The target is the bacterial ferric uptake regulation protein, a metal-dependent regulator of the genes for iron acquisition. The site is mostly helical, with a small hydrophobic patch, several basic side chains and contributions from nearby loops and strands.

Target sequence: MQRETEKLKTYLKTKGLNDSRRRQMILGEFLNTERHLSAEELYELVKKKDPNIGLATVFRALKIFVDSGLAQKVKFSDKTIKYEHKFNHNHHDHIICESCGKIVEFFDPKIELLQKTICRKNGFLINTHRLDIFGVCSACAKKVKNETISN

The starting design is a 92-residue minibinder: ESLEEELAEMRVVIDVNRDDVPPDEDPDGEDGVPLLNILIRKPDGDNEVSFASPRQVRALLRSDVSDELKAAIREVIRSGRSVELDGSALLN

This is the structural model for those sequences.
Amino acid sequence: MQRETEKLKTYLKTKGLNDSRRRQMILGEFLNTERHLSAEELYELVKKKDPNIGLATVFRALKIFVDSGLAQKVKFSDKTIKYEHKFNHNHHDHIICESCGKIVEFFDPKIELLQKTICRKNGFLINTHRLDIFGVCSACAKKVKNETISN
Amino acid sequence: ESLEEELAEMRVVIDVNRDDVPPDEDPDGEDGVPLLNILIRKPDGDNEVSFASPRQVRALLRSDVSDELKAAIREVIRSGRSVELDGSALLN
Repeated sequence: MQRETEKLKTYLKTKGLNDSRRRQMILGEFLNTERHLSAEELYELVKKKDPNIGLATVFRALKIFVDSGLAQKVKFSDKTIKYEHKFNHNHHDHIICESCGKIVEFFDPKIELLQKTICRKNGFLINTHRLDIFGVCSACAKKVKNETISN
Repeated sequence: ESLEEELAEMRVVIDVNRDDVPPDEDPDGEDGVPLLNILIRKPDGDNEVSFASPRQVRALLRSDVSDELKAAIREVIRSGRSVELDGSALLN
């Protein structure tokens, strides 16, 4: 909590930006959530504490959190962008249903090792990675089969 | 697709930004013109946010952008409350 606040302050100083109490309140709500949030979901949480908050202000804060390294964007469907904070250093990969948006988080050490090996073979030092696997969950696949059988 | 068709599918949200004012500048803006946040909401969810400095806001008001956009900017400055527009307002 305090370390993340200091990291943000340092980033803001390098960019010549003010230390905003409103932005710190938005960060507090964001860090208090253990799940992935859309900008709209974060806006609704913040609006409970500051009814005059604008949606554009929340989007701007999330952009600063991403650019400062406190957050990352996660795209889970064609039209859904969510944000997760990097406060918890345990990285998880995602499986995403393109039909309904179901998300399965996973971690596999064999996959992590293969990524490091591929990077080393190609002369890269791995810093970070994202692995999102897109497909169709069994529930949605069954729905398509039922429609085909009906015809 | 034409630029007009793409913009018509977008939404523009404008609100006041007092959070990003540099330490050596007036947080209330120059001559009553504050910084503004400009959020462009797209149908694909890849939304864009930027901000307009007081100089950029004044330049927009002097330019040939649509009357709707100019009116929205003036209303945000007057009221301090956010305004939402159709993306077609970005055409002149």

On the target, L55, A56 and F59 form the hydrophobic patch, while R22, R23, R60 and K63 supply positive charge. The binder meets this surface with three strands and a loop. All structures and outcomes here are computed, and none reflects a measured affinity. Each round is compared with the current lead, which at first is the starting design.

When D20->H/R41->Y is applied in round 1, contact with the target should weaken. In the current lead, binder D20 forms salt bridges with target R23 and R60, and binder R41 pairs with target E40 while resting against L55. The variant cannot be placed reliably on the target. Lost charge pairing is a plausible cause, but the effects of the two substitutions cannot be separated.

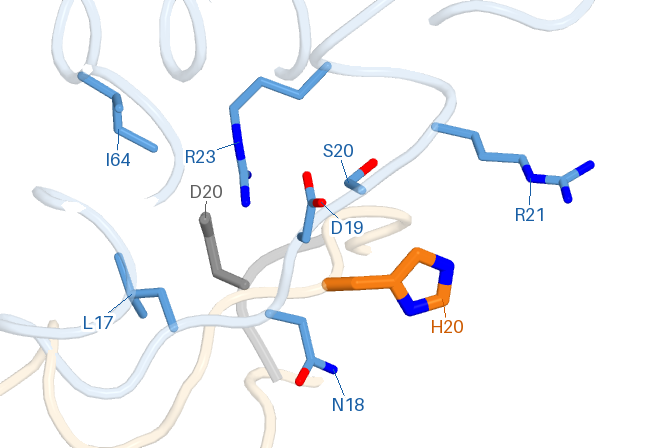
Binder D20->H near target N18, S20 and R23, with the old side chain gray, the new one orange and target residues blue. Throughout, dashed lines are the polar contacts of just the one model drawn; a bond that most other predictions lack is treated as absent in the text.

In round 2, the D15->H/N37->Y form of the binder is predicted to grip the target far less tightly. Binder D15, on the first strand, hydrogen-bonds to the backbone of target A56 and T57 and to the T57 side chain. Binder N37, on the second strand, touches A56 and also bonds to T57. No dependable pose emerges, and the two rings may be too bulky for a spot occupied by short polar groups.

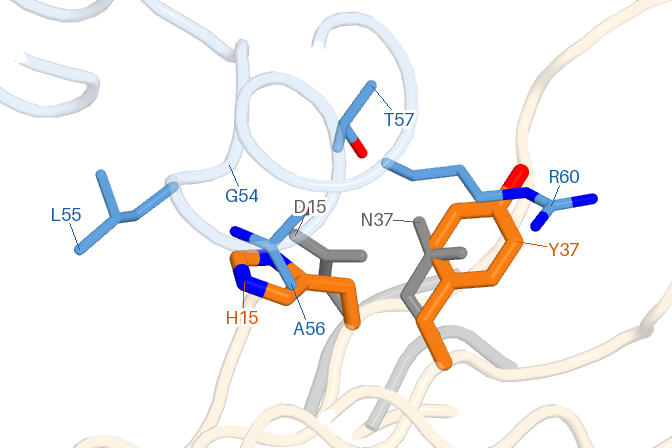
Binder D15->H/N37->Y beside target G54, L55, A56, T57 and R60.

Predicted binding under L39->K, in round 3, is severely impaired. Binder L39 extends from the second strand onto target L55, A56 and F59, and with lysine there the binder has no convincing placement. The likely reason is that a charge is costly to bury against a nonpolar patch that offers it no partner.

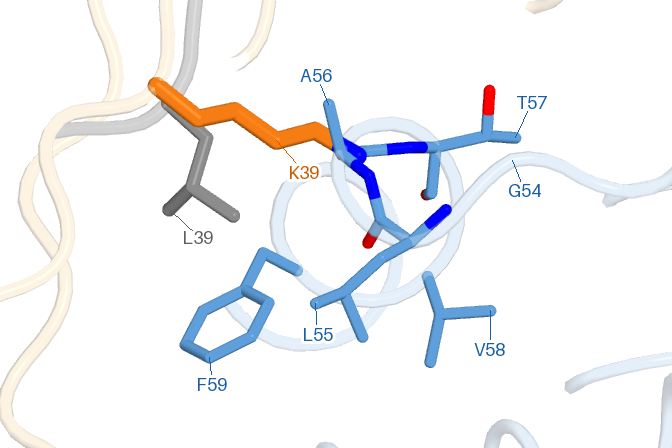
Binder L39->K with target L55, A56 and F59.

On the prediction for round 4, V21->T/D46->M would make binding much weaker. Binder V21, in the loop, hydrogen-bonds through its backbone to target N18, while binder D46, on the third strand, only grazes target I81. The variant's pose is uncertain, and the old contacts do not explain the loss, since threonine offers the same backbone groups as valine.

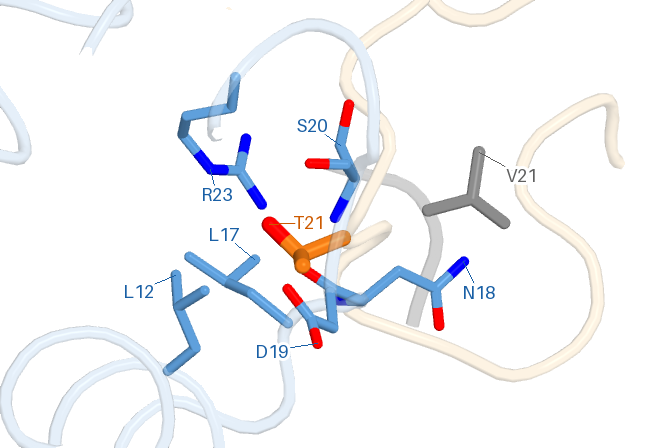
Binder V21->T near target L17, N18 and S20.

Introduced into the binder in round 5, E25->R/V49->I gives a predicted affinity that is roughly conserved. Binder loop position 25 makes no lasting contact with either charge. On the third strand, isoleucine keeps valine's packing against target F59, R60 and K63 and also reaches A56. There seems to be room for the extra carbon, but the pair brings no clear benefit and is not kept.

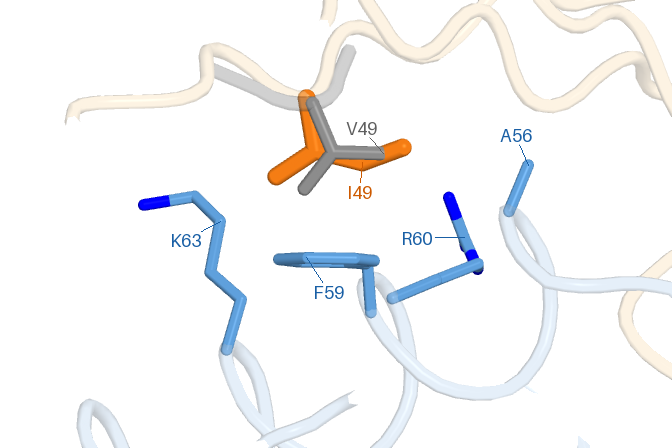
Binder V49->I with target A56, F59, R60 and K63.

Introduce R41->H in round 6 and what you get is a steep decline in predicted binding. Histidine is shorter than arginine and mostly neutral, so it is unlikely to reproduce either the salt bridge to target E40 or the packing against target L55. Without a trustworthy pose, it is unclear whether those losses or a poor fit of the polar ring matter more.

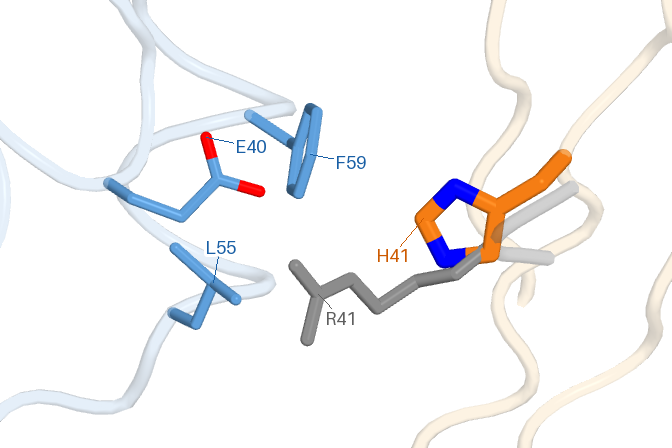
Binder R41->H near target E40, L55 and F59.

When D20->S is applied in round 7, the modelled hold on the target weakens sharply. Serine is small and polar, but it lacks the charge with which binder D20 engages target R23 and R60, and the variant finds no reliable position. Since added bulk cannot be the problem, this single substitution suggests that the negative charge itself matters.

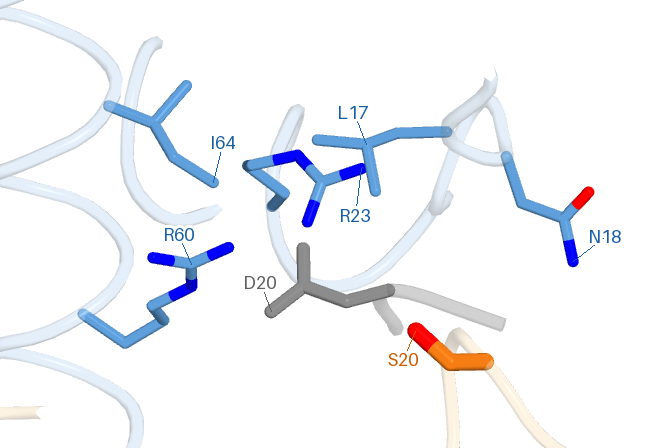
Binder D20->S with target N18, R23 and R60.

The D19->W/N47->W form, in round 8, is expected to grip the target much less tightly. Binder D19 hydrogen-bonds to target S20, lies against S20 and R22, and bonds through its backbone to R23. Binder N47, on the third strand, leans on target F59. The new complex is too uncertain to read, and either tryptophan could be crowding its surroundings.

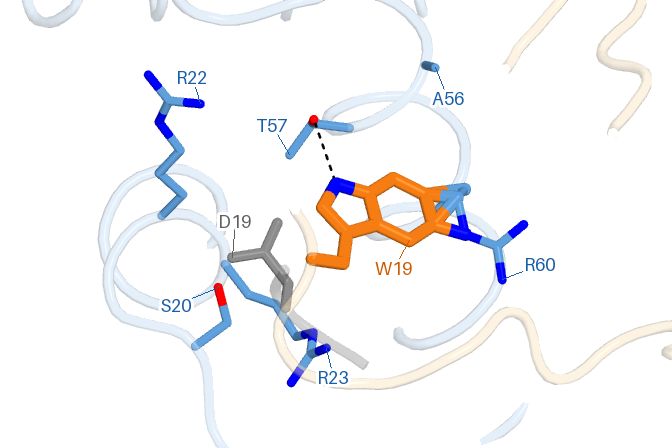
Binder D19->W near target S20, R22 and R23.

Computed binding under V13->K/D44->N, in round 9, is heavily impaired. Binder V13, on the first strand, only brushes target A56, and binder loop residue D44 has marginal contact with target D78 and K79. Such light contacts do not account for the result, and the variant has no settled pose. A lysine beside the hydrophobic patch is one possible cause.

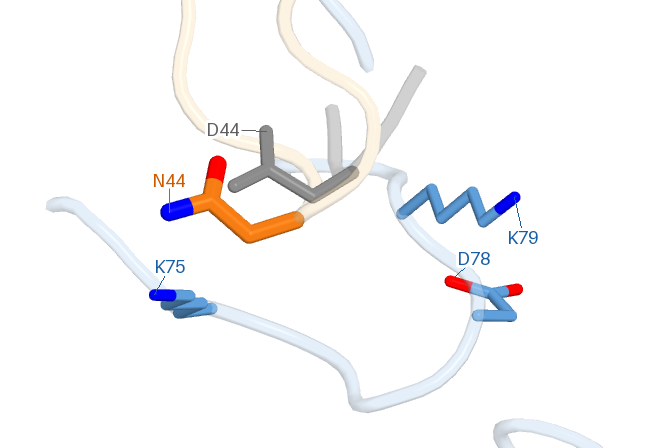
Binder D44->N near target K75, D78 and K79.

On the prediction for round 10, N37->Y/D44->Q would make binding far weaker. Tyrosine again replaces the small binder amide that touches target A56 and bonds to T57, and again no credible pose results. That casts suspicion on a large ring at position 37, although both rounds with this tyrosine also carry another substitution.

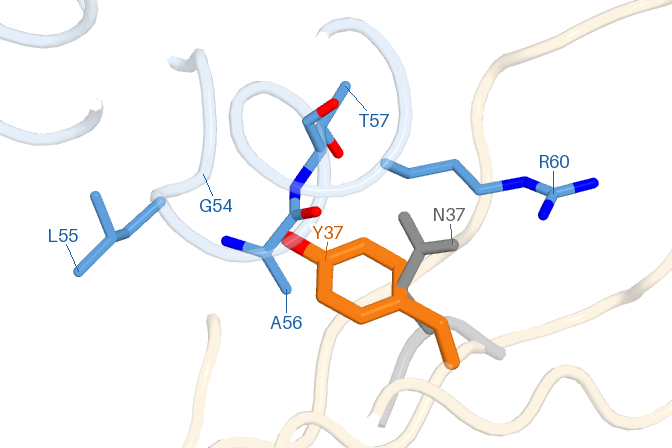
Binder N37->Y with target A56, T57 and R60.

Introduced in round 11, V13->F/N17->D gives a predicted affinity that is greatly improved. Binder F13 rests on target L55, where valine only skimmed A56. In the loop, binder N17 hardly reached target R60, whereas D17 hydrogen-bonds to target S20 and lies against R22. The backbone of binder V16 gains a bond to target R22 and binder N37 gains packing on target T57, while binder D19 gives up its bonds to target S20 and R23. More hydrophobic cover and another acid near the arginines could both contribute, so the credit belongs to the pair. This variant becomes the current lead.

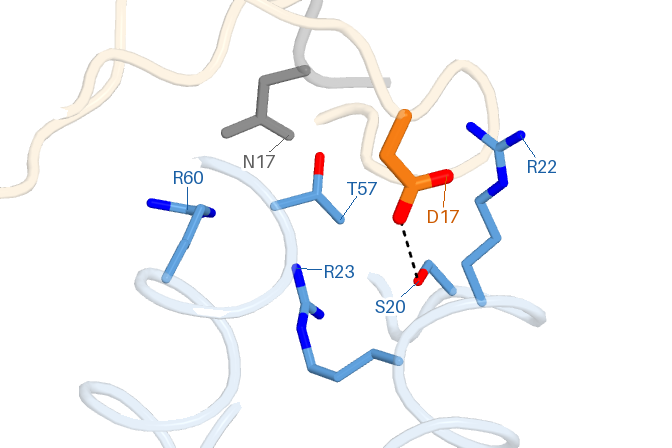
Binder N17->D among target S20, R22, R23, T57 and R60.

Introduce N47->D in round 12 and the result is an improvement in predicted binding. Binder residue 47 sits against target F59 both before and after, so the contacts do not explain the gain. Aspartate is nearly the same size as asparagine, and its charge may suit the generally basic site. The substitution is carried forward.

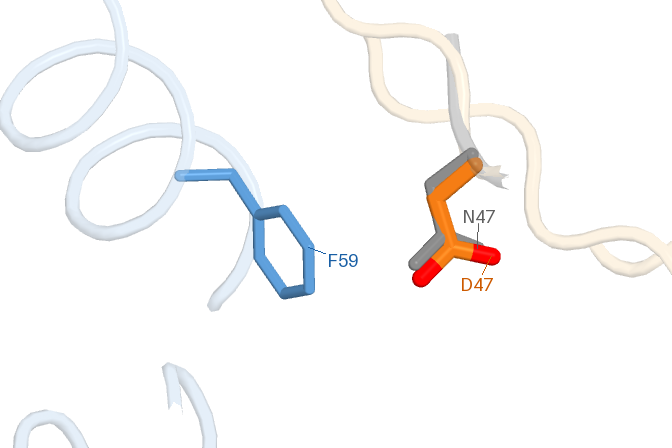
Binder N47->D beside target F59.

When R41->L/F51->Q is applied in round 13, contact with the target is expected to strengthen. Binder position 41 trades its salt bridge with target E40 for hydrophobic contact with F59. On the third strand, binder Q51 keeps the packing that phenylalanine made against target R60 and adds a hydrogen bond to it. Elsewhere, binder D47 gains a salt bridge to target K73, and binder D17 and D20 settle against target T57 and R60 respectively. Binder N37 loses its packing on T57 and the contacts it had by now made with R60.

Both substitutions enter the current lead, with neither isolated as the cause. The bridge to target E40 is evidently dispensable in this setting, which suggests that histidine fails in round 6 by removing arginine's contacts without supplying a useful replacement.

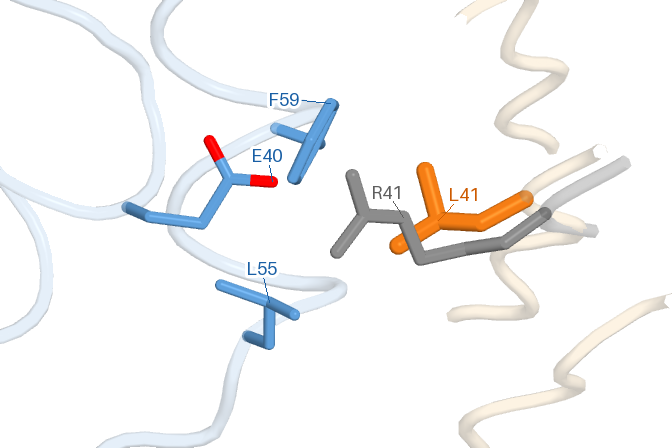
Binder R41->L with target E40, L55 and F59.

In round 14, the V21->K form is predicted to grip the target about as tightly as the current lead. Binder K21 retains the backbone-to-backbone hydrogen bond with target N18, though the bond to the N18 side chain disappears. A contact made through the main chain may explain the tolerance. It also raises the possibility that D46->M drives the loss in round 4, but threonine is never tested alone. The lysine is not kept.

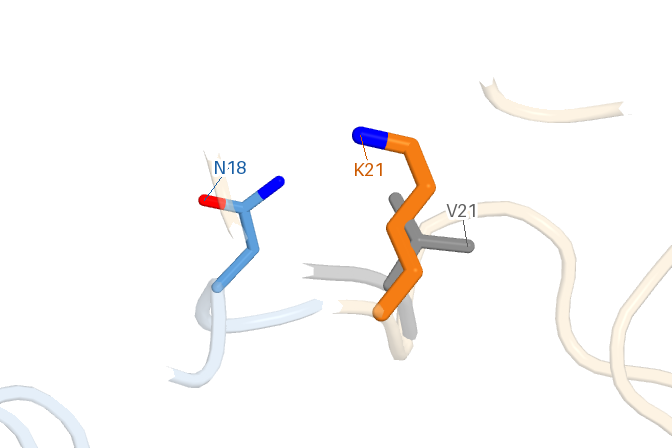
Binder V21->K beside target N18.

Modelled binding under D15->E, in round 15, is badly impaired. Glutamate makes the same local contacts as aspartate, touching target G54 and A56 and bonding to the L55, A56 and T57 backbone and the T57 side chain. The changes lie in the adjoining binder loop: V16 loses its backbone bond to target R22, and D17 leaves target S20 and R22 for a salt bridge with R60. The extra methylene probably preserves the local bonds at the cost of shifting that loop, so aspartate stays.

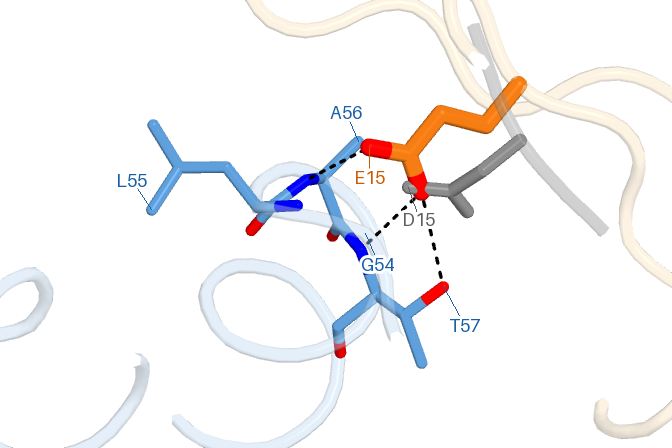
Binder D15->E with target G54, L55, A56 and T57.

On the prediction for round 16, L41->I would make binding essentially no different. Both isomers lie against target F59, which suggests that this contact is insensitive to where the side chain branches. The current lead keeps its leucine.

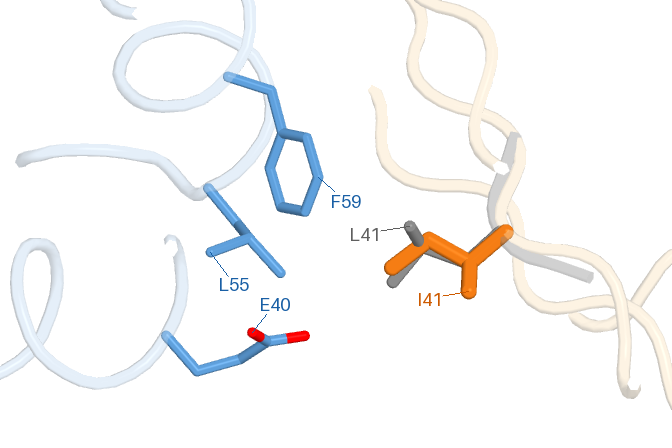
Binder L41->I near target E40, L55 and F59.

The best design overall is the one from round 13, carrying V13->F/N17->D/R41->L/N47->D/F51->Q. It is predicted to bind far better than the starting design, and its interface is modelled with confidence.

Final sequence: ESLEEELAEMRVFIDVDRDDVPPDEDPDGEDGVPLLNILILKPDGDDEVSQASPRQVRALLRSDVSDELKAAIREVIRSGRSVELDGSALLN

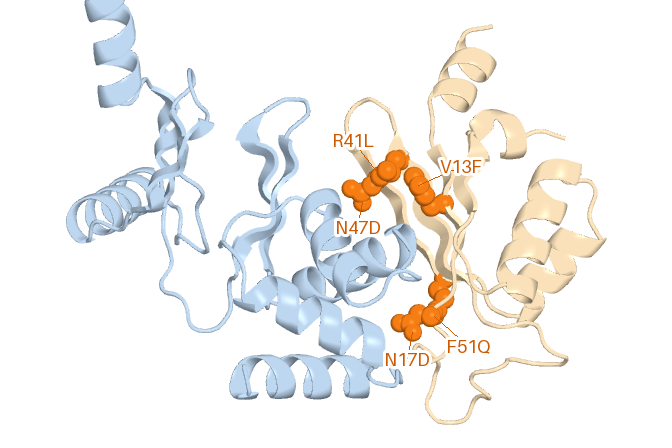
The whole final complex, with the target pale blue, the binder pale orange and the side chains that differ from the start as orange spheres.

The predictions favor a binder that covers target L55, A56 and F59 with nonpolar side chains. Binder L39 sits at the center, flanked by F13, leucine or isoleucine at 41, and valine or isoleucine at 49. Around that core they favor short acids: binder D15 against the target backbone from L55 to T57, D20 between target R23 and R60, D17 at target S20 and R22, and D47 near target K73. Binder N37 and Q51 offer amides to target T57 and R60, while binder position 21 holds target N18 through its backbone. The support for F13 with D17, and for L41 with Q51, applies to each pair as a whole.

The clearest things to avoid in the binder, on these predictions, are lysine at 39, loss of the charge at 20, a longer acid at 15 and histidine at 41. Large rings at 19, 37 and 47 and lysine at 13 are also suspect, as are changes at 44 and 46, though each is seen only alongside another substitution.